# Reading a minibinder's interface with an ASCH domain

The target is an ASCH domain-containing protein from Cellulosilyticum, possibly just one domain of it, and the binder has 80 residues.

Target sequence: MGEENKVKTVLISVHEKYWHMIKNGEKTLEIRKTKPAGIEYPFKVLCYVTGGKGIQGEFICKGTLVTNVFQQLCNRSYLSLYELFAYANGKDLVAWDVSSVKSYDIPIQIEEVGINRAPQSWGYIK

Starting binder: QKLTKKQKMYLKYLKNAALGTIKYGASKKHKKLYKANKREQKKYRKLYKELENGADPKEVLKKLKEVLGSNDDDDDDFFN

The binder's first helix lays M9, Y10, K12 and Y13 against a patch formed by target L81, Y82 and F85. A loop, binder I22 to S27, runs along the target's K62–T67 strand, making backbone hydrogen bonds. The second helix covers target L65, V69 and Q72.

Every structure and binding outcome here is computed, with nothing measured. Each mutant is built on the reference, the best design so far. Changes always name binder residues.

## The helices and the loop between them

Problem: Would M9→Q + L33→F be considered affinity-maturing?

Solution: No, predicted affinity erodes sharply. Binder M9 touches target Y82 and F85, and binder L33 meets target L29, L65 and Q72. The mutant cannot be placed reliably, so lost greasy contact and crowding are only guesses.

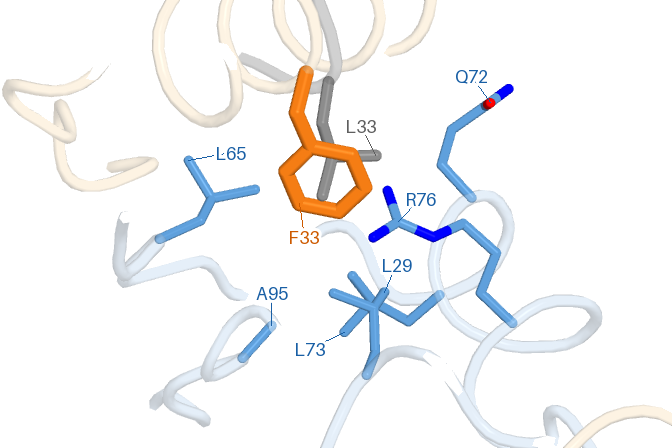
L33→F overlaid on the reference pose near target L29, L65 and Q72, with the old side chain gray, the new orange and target residues blue. Each close-up shows one of several predicted models, with close polar atoms joined by dashes; some don't hold up in repeat predictions, and the text doesn't count them.

Problem: Does K23→I + Y34→Q weaken or strengthen the association?

Solution: It greatly weakens it in the model. Binder K23 pairs backbones with target V66, and binder Y34 covers target L65. No trustworthy pose emerges to show which change matters.

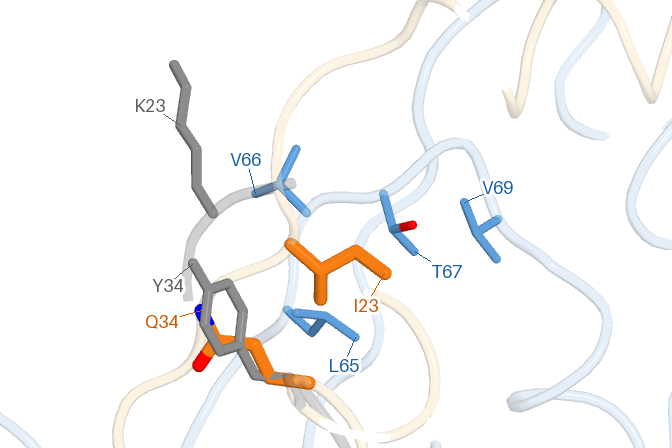
K23→I + Y34→Q overlaid on the reference pose near target L65 and V66.

Problem: What would you expect from I22→L + A26→D?

Solution: Expect much weaker binding, probably. Leucine keeps target T67 and adds V69, while aspartate trades target G63 for a hydrogen bond to Y41. But the loop loses its backbone bonds to target K62 and T64, which may outweigh those gains.

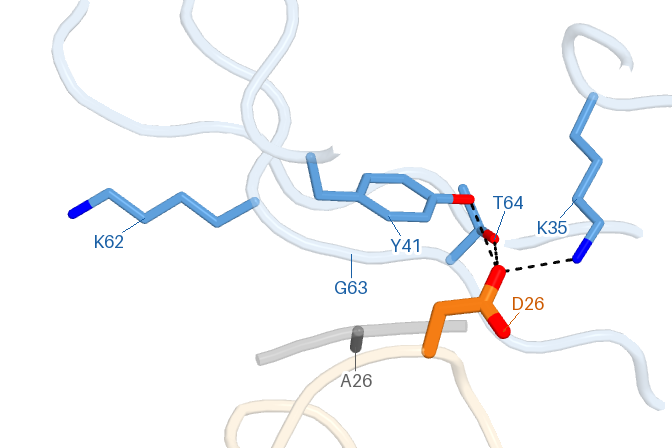
A26→D beside target Y41 and G63.

Problem: Would A17→L + E40→K hurt the binder's grip?

Solution: Yes, badly, by prediction. Both original residues touch target V69, and binder E40 hydrogen-bonds to target Q72. Added bulk or reversed charge could be responsible, but the mutant's placement is too uncertain to say.

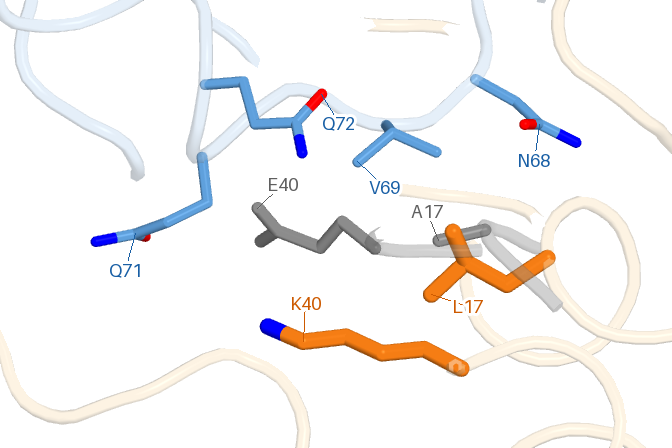
A17→L + E40→K near target V69, Q71 and Q72.

Problem: Does E40→M + Q41→W favor or disfavor binding?

Solution: It strongly disfavors predicted binding. Both positions leave target V69 as the binder settles differently: methionine meets target Y82, and tryptophan only grazes target Q71. The original arrangement apparently cannot accommodate this pair.

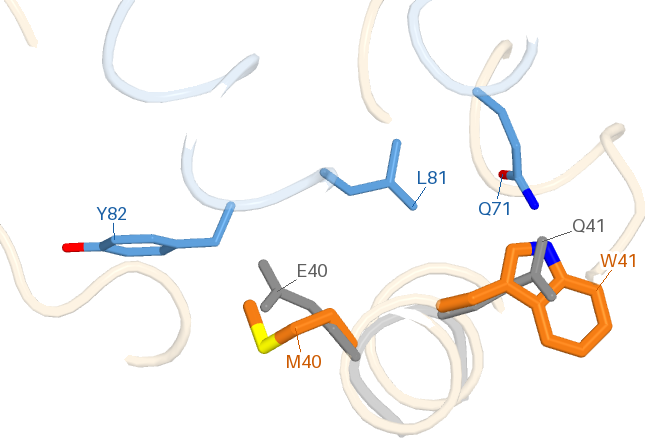
E40→M + Q41→W near target Q71 and Y82, with the old binder overlaid on the new pose.

Problem: Is H30→I + D72→E predicted to be the better binder?

Solution: Yes, predicted better. Isoleucine keeps histidine's contacts with target G63, T64 and D97 and adds L65, plausibly because a branched hydrocarbon suits that leucine. Binder position 72 has no lasting contact either way, though its effect is not isolated. Both changes enter the reference.

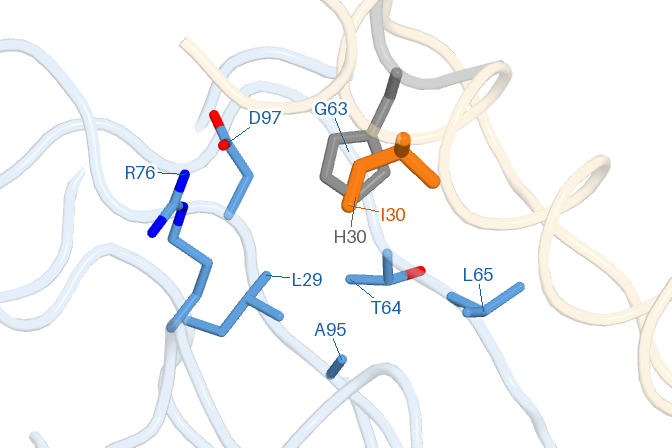
H30→I among target G63, T64, L65 and D97.

## Along the target's strand

Problem: Would T21→E + I22→V mature affinity?

Solution: No, computed affinity falls steeply. Glutamate, like threonine, only skims the target. The shorter valine keeps target T67 but exchanges V69 for L65, and binder A17 also leaves target V69, suggesting poorer coverage there.

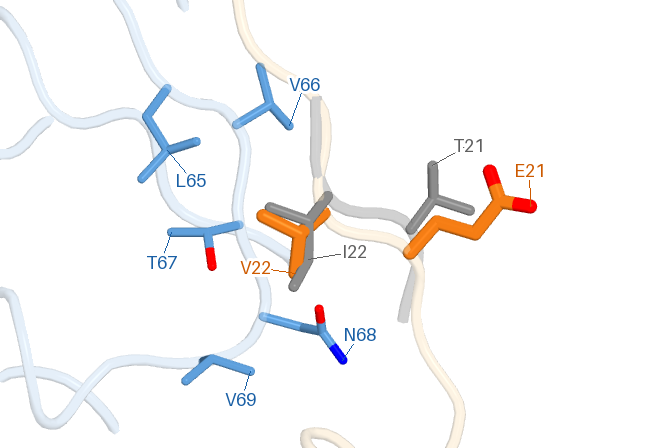
T21→E + I22→V along target L65 to V69.

Problem: Does A26→L + N37→T strengthen or weaken the association?

Solution: It is predicted to weaken it greatly. Leucine merely brushes target Y41, where alanine now rests. Threonine touches target V69 and Q72 but lacks asparagine's hydrogen bond to T67, perhaps for want of reach.

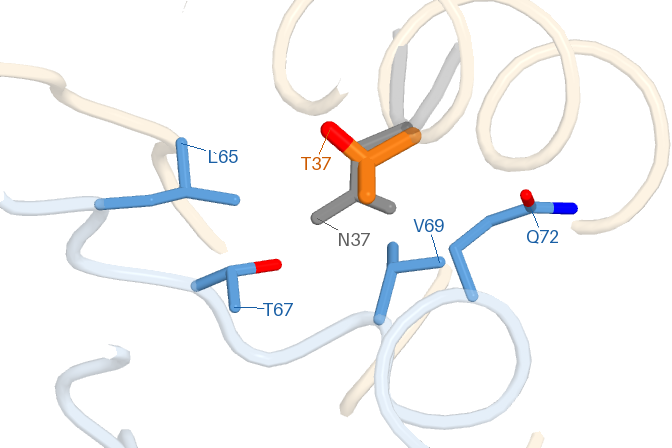
N37→T near target T67, V69 and Q72.

Problem: What should we expect from A26→S + Y34→Q?

Solution: Much weaker binding is likely. Serine loosens the contact with target Y41. Glutamine still meets target L65, but binder Y24 no longer does. Polar replacements may cover these surfaces poorly.

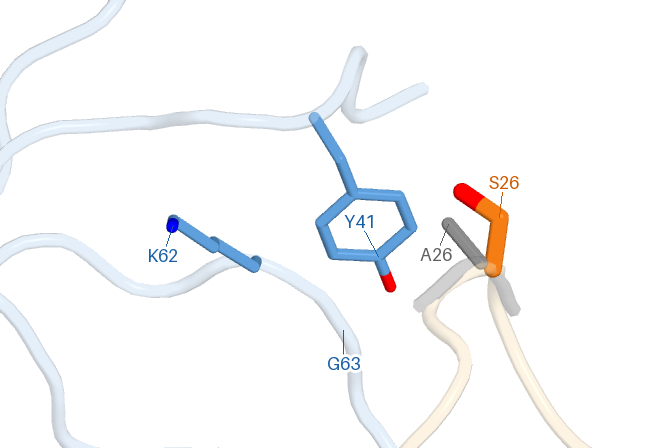
A26→S beside target Y41, K62 and G63.

Problem: Would Y24→E + K29→R hurt the grip?

Solution: Yes, modelled binding weakens. Arginine preserves lysine's salt bridge to target D97, touches T28 and hydrogen-bonds to the V98 backbone. Glutamate, however, largely gives up tyrosine's contact with target L65. That hydrophobic loss may outweigh the polar gains.

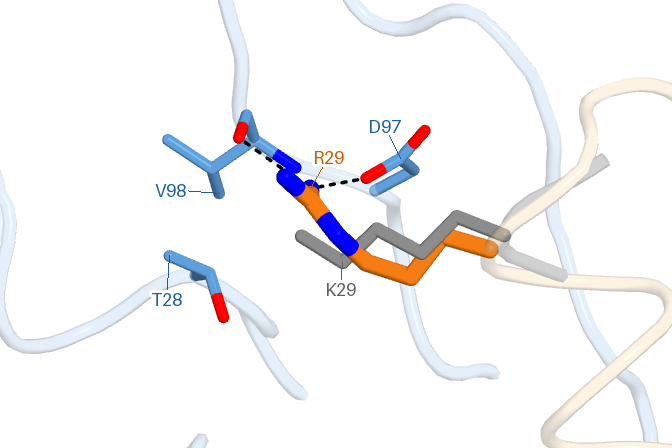
K29→R with target T28, D97 and V98.

Problem: Is K23→L + E40→Q favorable for binding?

Solution: No, the prediction is strongly unfavorable. Position 23 loses its backbone bond to target V66, and position 40 its hydrogen bond to target Q72. Leucine offers the same backbone groups as lysine, so the loop has presumably shifted.

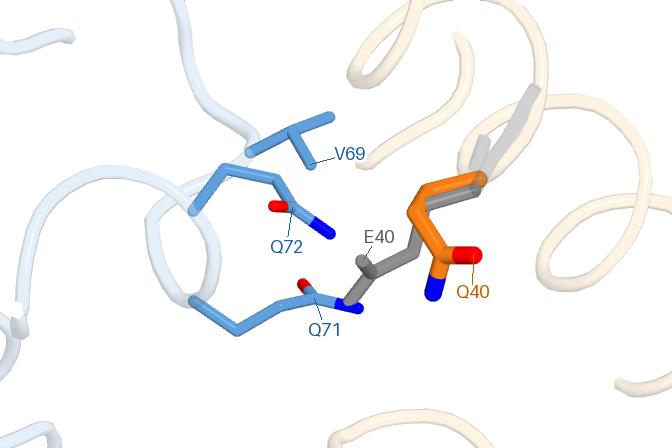
E40→Q near target V69, Q71 and Q72.

Problem: Is K12→V + K23→W predicted to bind better?

Solution: No, predicted far worse. Valine still touches target F85, but tryptophan abandons target V66, and binder G25 loses its backbone bond to target T64. Again the loop seems to slip.

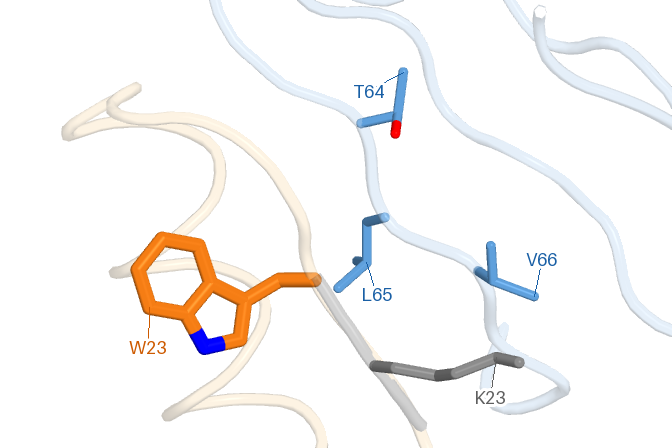
K23→W beside target T64, L65 and V66.

## Around target F85 and Q72

Problem: Would M9→F + N37→Q count as affinity-maturing?

Solution: Yes, predicted affinity improves. Phenylalanine keeps target Y82 and F85 and adds L81, a natural setting for an aromatic ring. Glutamine, a carbon longer than asparagine, retains the hydrogen bond to target T67, adds others to Q72 and the V69 backbone, and touches L65. Either change could contribute, and both join the reference.

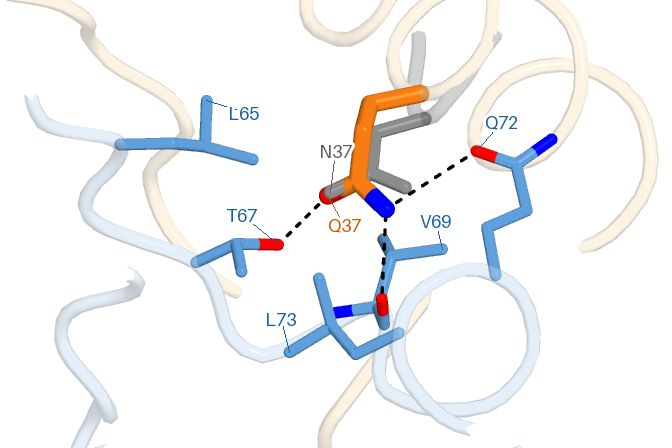
N37→Q among target L65, T67, V69 and Q72.

Problem: Does N16→W + Q37→F weaken or strengthen the association?

Solution: It weakens it sharply in the model. Where asparagine hardly reached, tryptophan spreads across target N68, F70, F85, G90 and K91. Phenylalanine keeps glutamine's neighbors and adds target L73, but loses its hydrogen bonds. Extra surface apparently cannot replace that polar network.

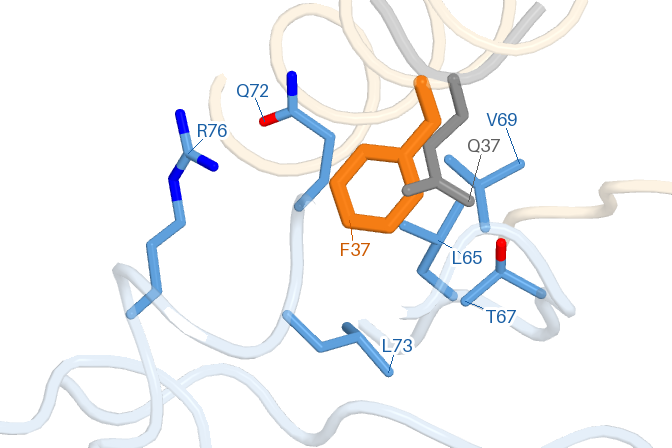
Q37→F among target T67, V69, Q72 and L73.

## The loop and its surroundings

Problem: What would you expect from G25→E + E40→V?

Solution: Expect roughly unchanged binding. The new glutamate keeps the backbone bond to target T64, adding a salt bridge to target K35 and a hydrogen bond to Y41. Valine still touches target V69 and Q72, but without hydrogen bonding. Gain and loss may cancel, and the reference stays.

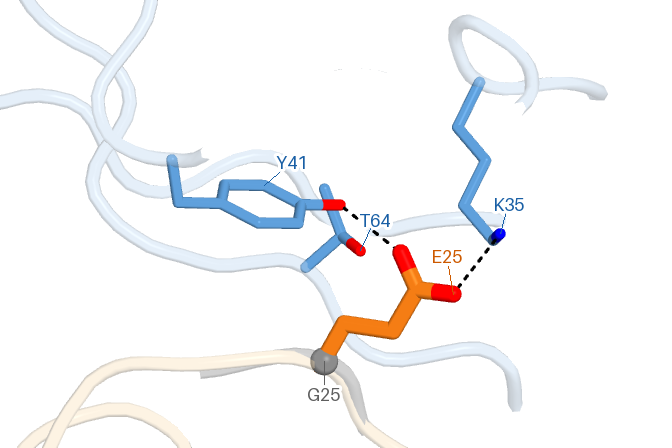
G25→E with target K35, Y41 and T64.

Problem: Would Y24→M + S27→I hurt the grip?

Solution: Yes, the predicted loss is large. Methionine loosens tyrosine's contact with target L65, and isoleucine loosens serine's with target K62. Being hydrophobic seems insufficient here without the matching shape.

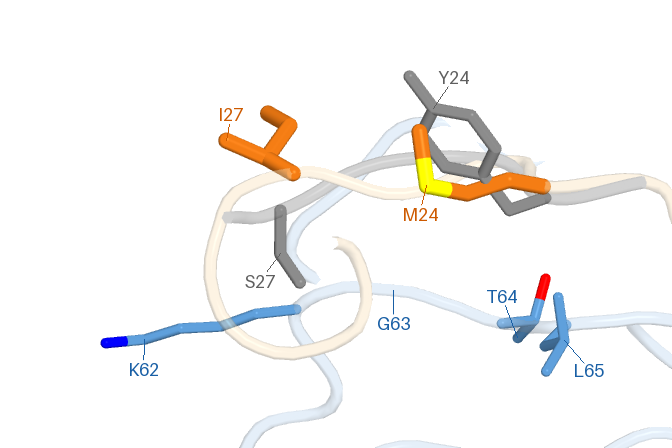
Y24→M + S27→I along target K62 to L65.

Problem: Does N16→D + Y34→R favor or disfavor binding?

Solution: It heavily disfavors computed binding. Binder N16 lightly touches target N68 and F85, while binder Y34 covers target L65. Charges near greasy residues may be costly, but there is no dependable pose to check.

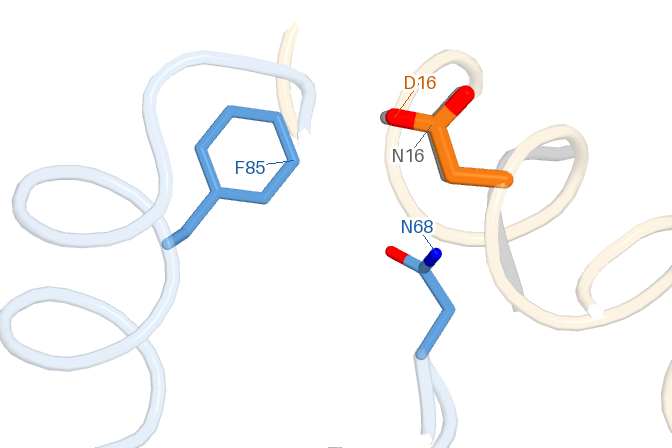
N16→D near target N68 and F85.

Problem: Is A26→E + F79→W predicted to be the better binder?

Solution: No, predicted far worse. Glutamate still meets target Y41, and binder position 79 stays without stable contact. Binder I30 loses target L65, but the contacts do little to explain so large a drop.

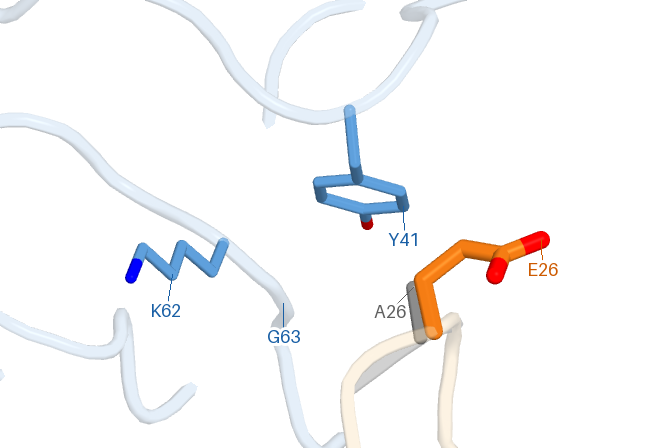
A26→E beside target Y41, K62 and G63.

## What this target wants

The best design carries M9→F + H30→I + N37→Q + D72→E. It is predicted to bind better than the start, with a confidently modelled interface.

Final binder: QKLTKKQKFYLKYLKNAALGTIKYGASKKIKKLYKAQKREQKKYRKLYKELENGADPKEVLKKLKEVLGSNEDDDDDFFN

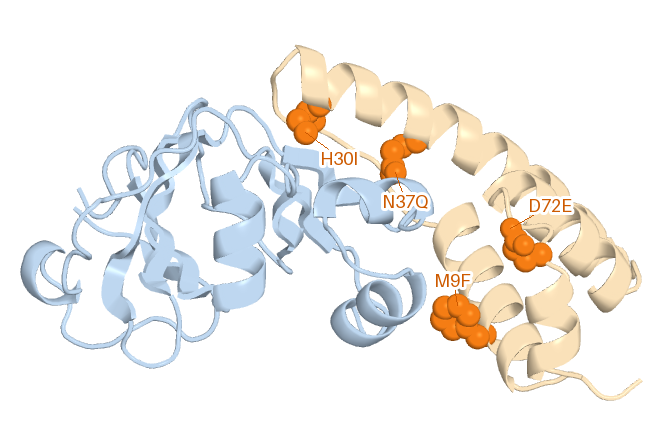
The final complex, target pale blue and binder pale orange, with side chains that differ from the start as orange spheres.

Because changes came in pairs, individual preferences are inferences. The predictions favor aromatic binder residues at 9, 10 and 13 against the target's L81–Y82–F85 patch, and hydrophobic cover for target L65 from binder Y24, I30, L33 and Y34. At binder 37 they favor glutamine, long enough and polar enough to link target T67, V69 and Q72. Binder K29 supplies a positive charge for target D97.

They also favor keeping the loop's backbone paired with target T64 and V66, with lysine at binder 23 and a small alanine at 26. Glutamate at binder 25 with valine at 40 appears tolerated. The changes to avoid, by these predictions, are hydrophobic replacements at 23, anything larger at 26, loss of the tyrosines at 24 and 34, and added bulk that sacrifices the hydrogen bonds at 37.